Scientist: The target is a tail terminator protein from Corynebacterium. Its site is a patch of strands with adjoining loops and part of a helix.

Target: MVTALELVIEVLAEATGLPVSSKVQRGASGVFLRVEQAAPTAFSPSHDKTMIIVQVYGPHTQLEDILEIIGRCRDFLRFELAGQVPAIVGWDEVSGPVEFPDPDIQDTYARWQFVGYVFTTLA

Starting minibinder, 65 residues: SIAPVRPRSYEEAEELLAEVKASGRAGELTKDQVFTFALSASLASGIDDPDVILAKLDEFWELLQ

Computed backbone of the complex, before any changes:
Amino acid sequence: MVTALELVIEVLAEATGLPVSSKVQRGASGVFLRVEQAAPTAFSPSHDKTMIIVQVYGPHTQLEDILEIIGRCRDFLRFELAGQVPAIVGWDEVSGPVEFPDPDIQDTYARWQFVGYVFTTLA
Amino acid sequence: SIAPVRPRSYEEAEELLAEVKASGRAGELTKDQVFTFALSASLASGIDDPDVILAKLDEFWELLQ
Repeated sequence: MVTALELVIEVLAEATGLPVSSKVQRGASGVFLRVEQAAPTAFSPSHDKTMIIVQVYGPHTQLEDILEIIGRCRDFLRFELAGQVPAIVGWDEVSGPVEFPDPDIQDTYARWQFVGYVFTTLA
Repeated sequence: SIAPVRPRSYEEAEELLAEVKASGRAGELTKDQVFTFALSASLASGIDDPDVILAKLDEFWELLQ
């Protein structure tokens, strides 16, 4: 079974061409994405609703790039996600982009994030 | 098969279902696949209320009968 997390990582990596994973990418020198999920809830016997947090990390000197990238990711998920992968049904935004520092690395990296639900069907 | 299609509006979903019925292919769609159509169209329209989506499922399923 492919998780909602894995599906969102895949589609965002393809859409942005950037490194995307579920972990902080130690040793990164530029902008990268981190995706997190909460536990999925059943929306129907064959559909899951999964909260997804999309985080864009980058050096403070690259703030313009961070804001451009997070806006592109947000728009992609809102408007272009359906039909990218058969298992993905759609996206419902919870909150738009906001700065949310990572206390472990905030001296060197900014972090911005947004939140939504991805809806998937059992394949 | 049209099952992987993700309608982006209720009108698109209704047109798709009408075409499927008119061509004698209503038996190709399960009720779950029709639910997926209702969900996709609802989300694209900014609607995530389960009661609204279930009402759309009932409407769409009736169109195929």

Colleague: None of these binders has been made or tested, so structures and outcomes alike are computed. The binder's second helix lies across target F43, H47, V89 and F119, a largely hydrophobic surface.

Scientist: What does F35->L + T36->S do? Binder F35 rests against target F43, S44 and H47, while T36 hydrogen-bonds to H47 and touches V89.

Colleague: The design is predicted to bind more weakly, with no reliable placement. Serine lacks threonine's methyl group, which may cost packing, but either change could be responsible.

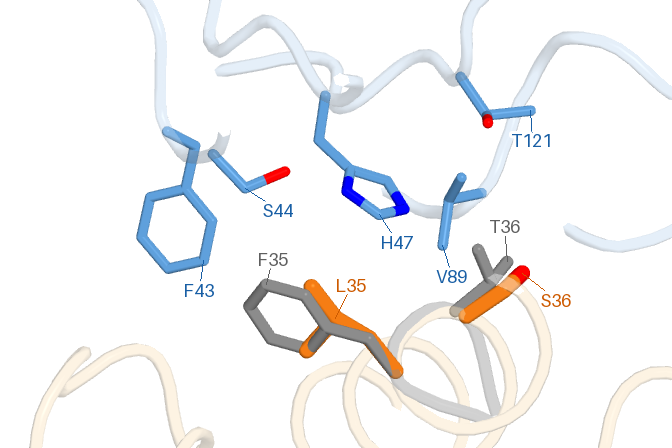
F35->L + T36->S overlaid on the earlier complex near target F43, H47 and V89, with old side chains gray, new ones orange and target residues blue. The close-ups each come from a single predicted structure, whose polar contacts are dashed; the text goes by what most predictions agree on, which may be fewer bonds.

Scientist: Back at the start, what about R6->I + S40->T? Loop residue R6 touches target A82 and hydrogen-bonds to the P86 backbone; binder S40 grazes target V89.

Colleague: The calculation strongly disfavors it and leaves the binder's position uncertain. Isoleucine's side chain cannot donate arginine's hydrogen bond, a plausible cost.

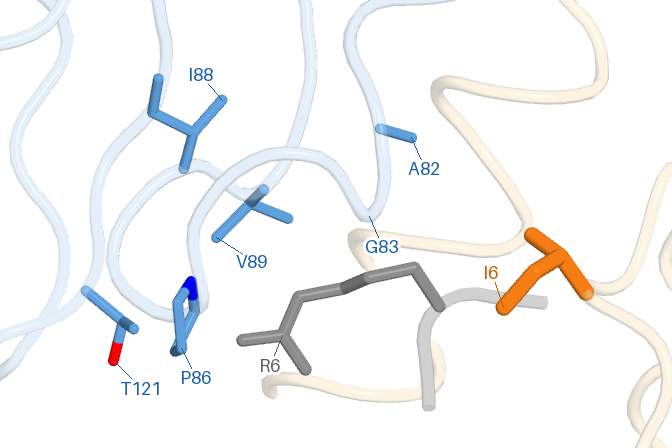
R6->I overlaid near target A82 and P86.

Scientist: And R8->E + D32->T + L39->V + S40->I? R8 brushes target R78, F79 and A82, D32 hydrogen-bonds to target S46, and L39 nestles among target F43, H47, V89 and F119.

Colleague: Predicted binding weakens, and no dependable arrangement emerges. Valine may reach too little of that hydrophobic patch, though its effect isn't isolated.

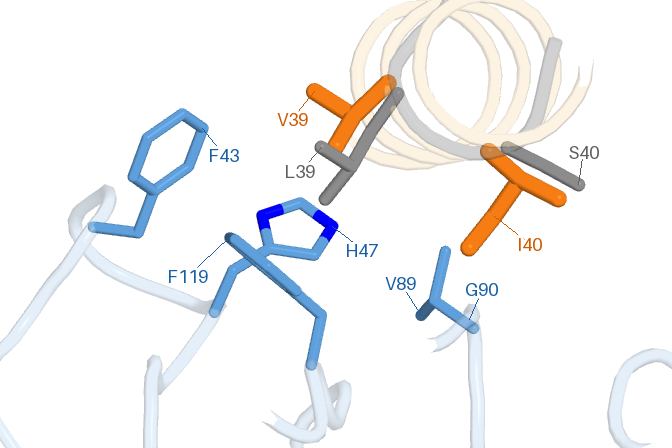
L39->V + S40->I overlaid near target F43, V89 and F119.

Scientist: What if D32->L + F35->I replaces the residues facing target S46 and H47?

Colleague: Much weaker binding is expected, without a trustworthy complex. Leucine cannot keep aspartate's hydrogen bond, but the contacts don't establish the cause.

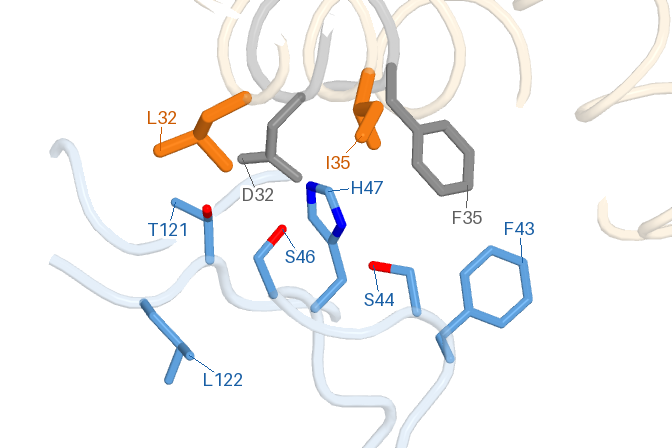
D32->L + F35->I overlaid near target S44, S46 and H47.

Scientist: How about F35->A + L39->G, where both old residues touch target F43 and H47?

Colleague: It is heavily disfavored by the calculation, which cannot place it reliably. Glycine removes the central side chain and may also loosen the helix.

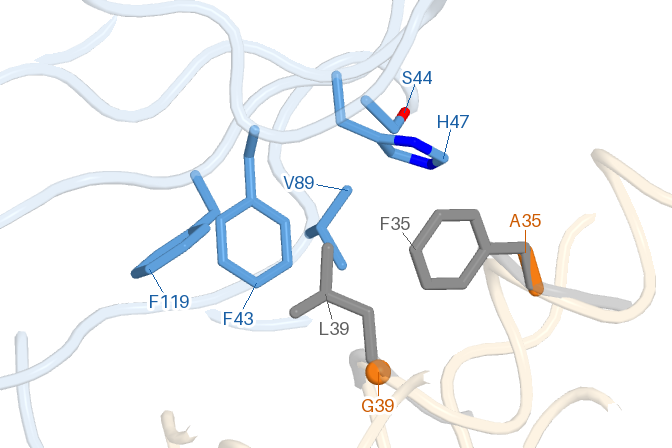
F35->A + L39->G overlaid near target F43, H47 and F119.

Scientist: And L39->E + D48->G? Binder D48 sits in a loop against target D92, another negative residue.

Colleague: This is predicted to bind far more weakly, with its position unresolved. Burying glutamate's charge in leucine's hydrophobic surroundings is probably costly.

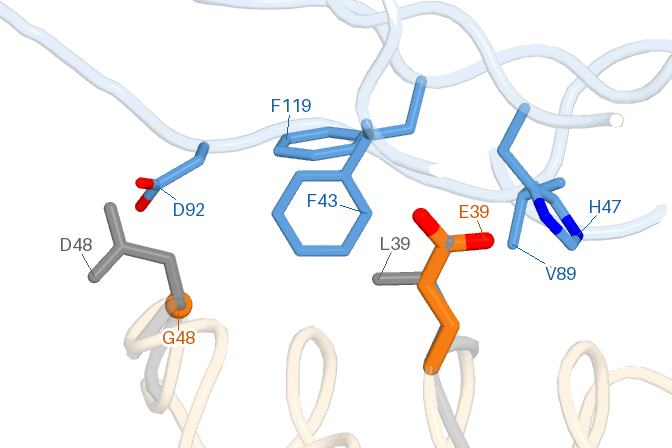
L39->E + D48->G overlaid near target F43, F119 and D92.

Scientist: What about R6->M + P50->V? R6 reaches target P86, and P50, in the third helix, leans on target F43.

Colleague: The calculation disfavors it sharply and gives no firm placement. Methionine lacks arginine's hydrogen-bond donors, and replacing proline may disturb the helix's beginning; either could matter.

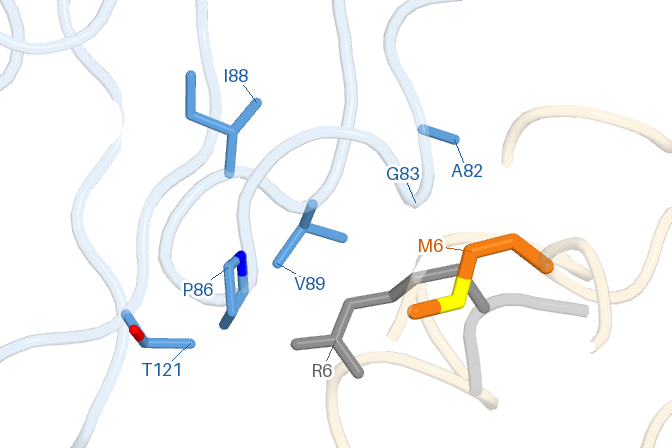
R6->M near target A82 and P86.

Scientist: Still from the start, how does P4->N + L54->H fare? Neither old residue consistently touches the target.

Colleague: It is predicted to bind much more tightly and becomes the best design so far. H54 lies against target F43 and hydrogen-bonds to its backbone, while N4 just brushes target P86. The added third-helix grip may explain the gain, but the changes come together.

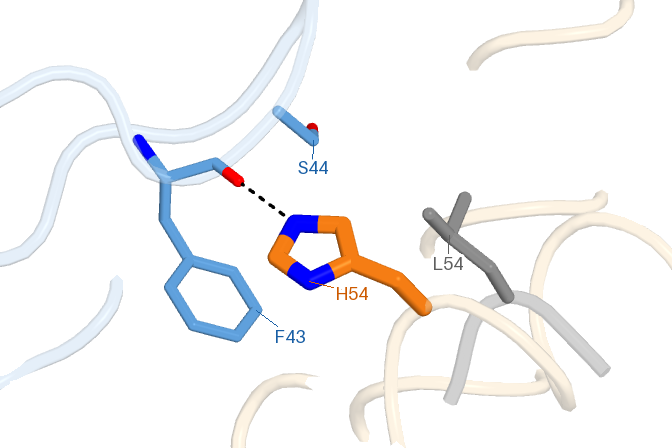
L54->H near target F43 and S44.

Scientist: Keeping those, what does Q33->D + F35->D do? Q33 has no lasting target contact, and F35 now only grazes target S44 and H47.

Colleague: The calculation favors it, so both changes carry forward. D33 makes no consistent contact, D35 skims target S46 and H47, and binder D32 loses its hydrogen bond to S46. Those contacts don't explain the improvement, though position 35 evidently needs no aromatic ring here.

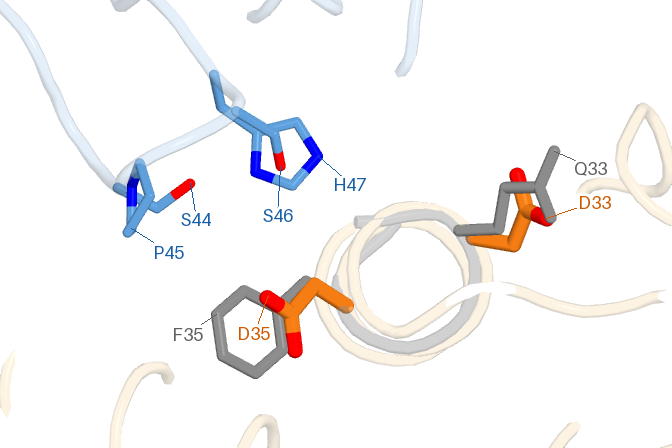
Q33->D + F35->D near target S44, S46 and H47.

Scientist: Then A13->L + K31->R + S40->A + L57->M? A13 and K31 lack regular target contacts, S40 grazes target V89, and L57 grazes target S44.

Colleague: Tighter binding is predicted, making this the best design so far. L13 and R31 remain uninvolved, A40 still brushes target V89, and M57 lightly meets target F43 and H47. Alanine might steady the helix, but the contacts offer no clear reason.

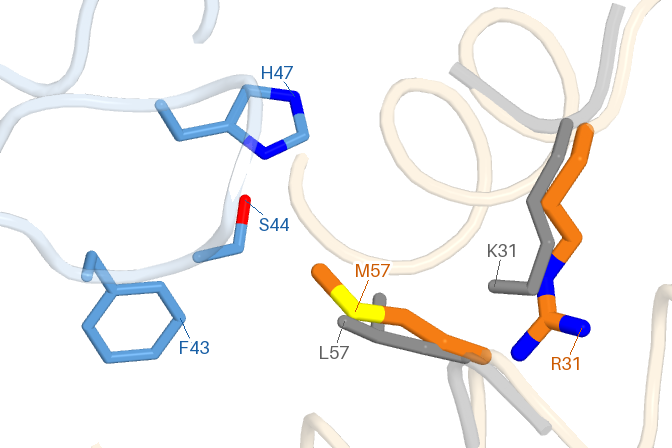
L57->M + K31->R with target F43, S44 and H47.

Scientist: On that design, consider D32->S + T36->I + L39->V + L43->F. D32 touches target S46, T36 hydrogen-bonds to target H47, L39 occupies the central patch, and L43 covers target G90 and F119.

Colleague: Computed binding is far weaker, with no credible arrangement. Isoleucine lacks threonine's hydroxyl, and resizing both leucines may spoil the helix's fit.

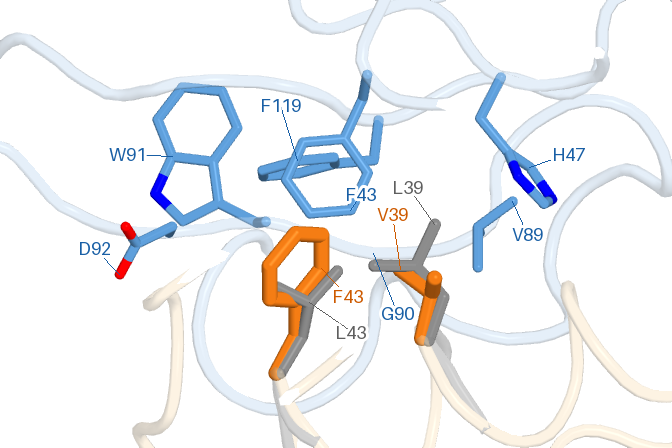
L43->F + L39->V overlaid near target V89, G90 and F119.

Scientist: What about R8->K + L39->A? Alongside L39's central contacts, R8 now hydrogen-bonds to the backbone of target F79.

Colleague: That pair is disfavored by the calculation. K8 loses steady contact, and A39 reaches only target H47. Other contacts shift, with binder L43 meeting target F43 and binder T36 leaving target V89. Both shorter side chains probably give up useful reach.

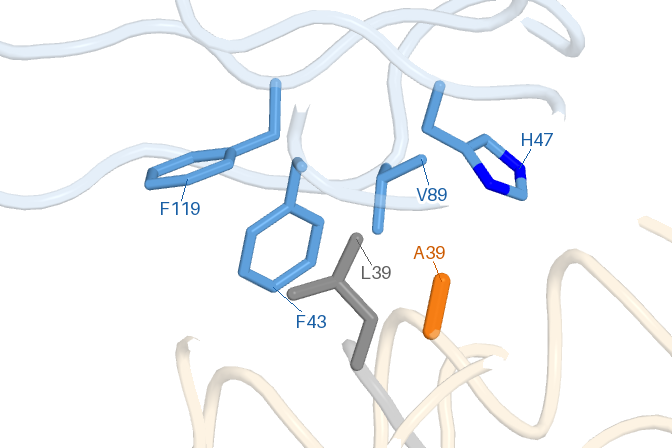
L39->A near target F43, H47, V89 and F119.

Scientist: And D48->N + M57->Q? D48 still faces the like charge of target D92, and M57 skims target F43 and H47.

Colleague: The design is predicted to bind more weakly. Yet N48 hydrogen-bonds to target D92 and Q57 brushes target S44 and H47, so the contacts leave this unexplained. Perhaps glutamine suits position 57 less than hydrophobic methionine.

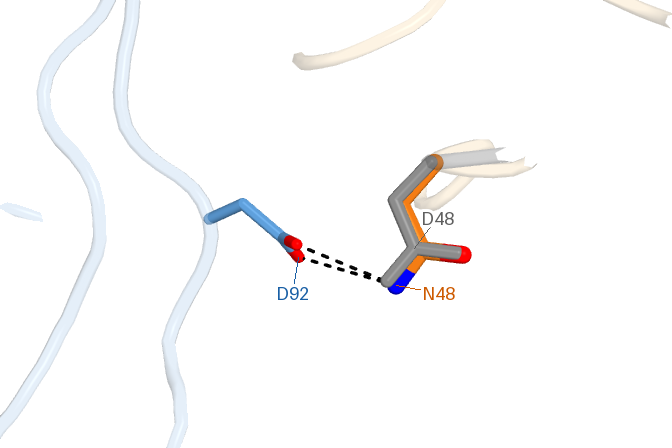
D48->N beside target D92.

Scientist: How does D32->L + L39->E fare, replacing the residues against target S46 and the central patch?

Colleague: The calculation strongly disfavors it, and its placement is uncertain. Again, a charge amid hydrophobic target residues is a likely problem, though L32 may contribute.

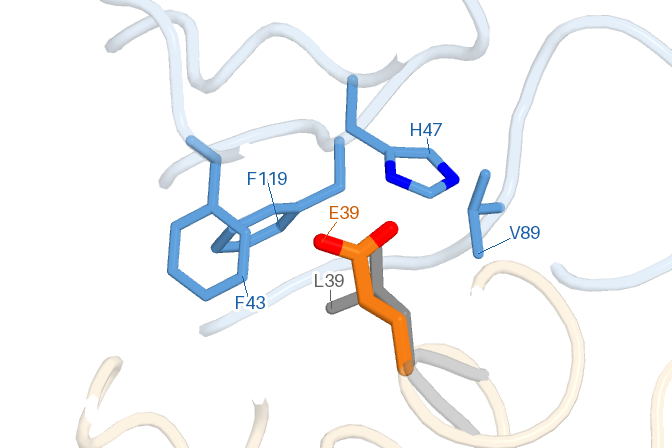
L39->E overlaid near target F43, V89 and F119.

Scientist: What of L39->F + D48->S, at the central patch and beside target D92?

Colleague: Weaker binding is expected. F39 keeps leucine's partners and S48 hydrogen-bonds to target D92, but binder H54 loses its hydrogen bond to target F43, and binder D32 leaves target S46. The larger ring may nudge the binder out of position.

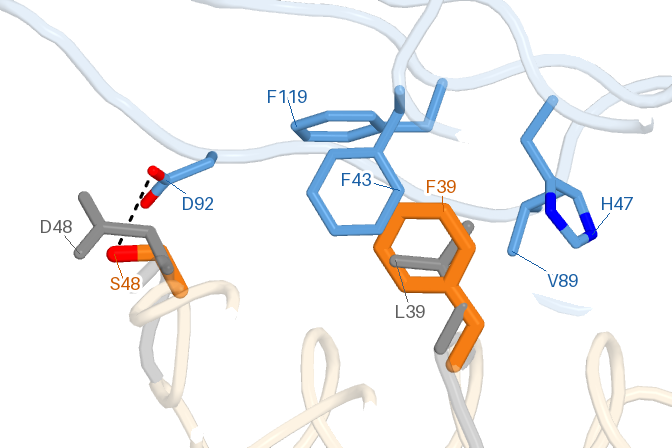
L39->F + D48->S near target F43, F119 and D92.

Scientist: And L39->I + H54->R? Both old residues touch target F43, with H54 also hydrogen-bonding to its backbone.

Colleague: Predicted binding is essentially unchanged, so the best design so far stays. I39 retains leucine's partners, R54 keeps the hydrogen bond without the packing, and binder L43 gains contact with target D92. Isoleucine's similar size and greasiness probably preserve the fit.

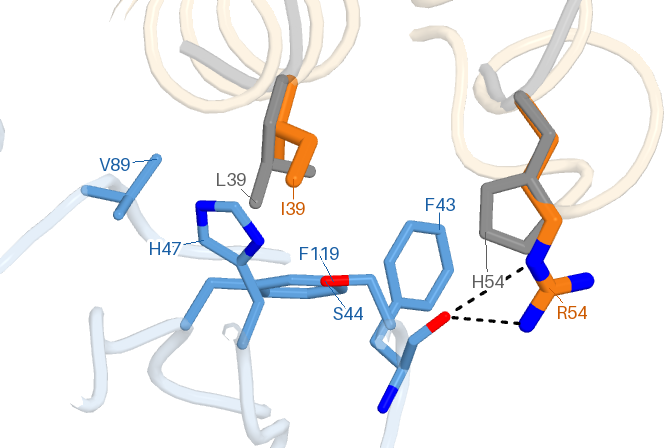
L39->I + H54->R near target F43, H47 and F119.

Scientist: Which design is best overall?

Colleague: The one carrying P4->N + A13->L + K31->R + Q33->D + F35->D + S40->A + L54->H + L57->M, predicted to bind far more tightly than the start.

Its sequence: SIANVRPRSYEELEELLAEVKASGRAGELTRDDVDTFALAASLASGIDDPDVIHAKMDEFWELLQ

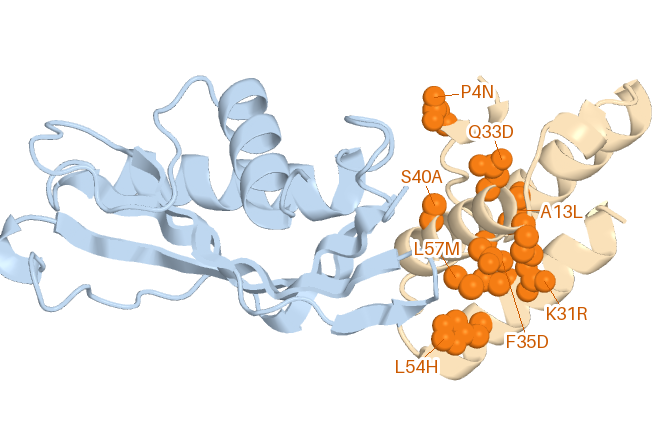
The final complex, with the target pale blue, the binder pale orange and side chains differing from the start as orange spheres.

Scientist: So what does this target want?

Colleague: The predictions favor a medium-sized hydrophobic residue, leucine or isoleucine, at binder position 39, against target F43, H47, V89 and F119. Beside it, binder L43 covers target G90 and F119, and binder T36 offers target H47 a hydroxyl. Binder P50, I53 and H54 gather around target F43, with histidine or arginine at 54 able to hydrogen-bond to its backbone. The binder's loop arginines, R6 and R8, reach the target backbone at P86 and F79.

Designs that shrink, enlarge or charge position 39 are disfavored, as are those replacing R6, R8 or T36. Removing D48's apparent charge repulsion brings no predicted gain in these combinations, while peripheral position 35 accepts aspartate. Because the changes come in groups, each preference remains an inference.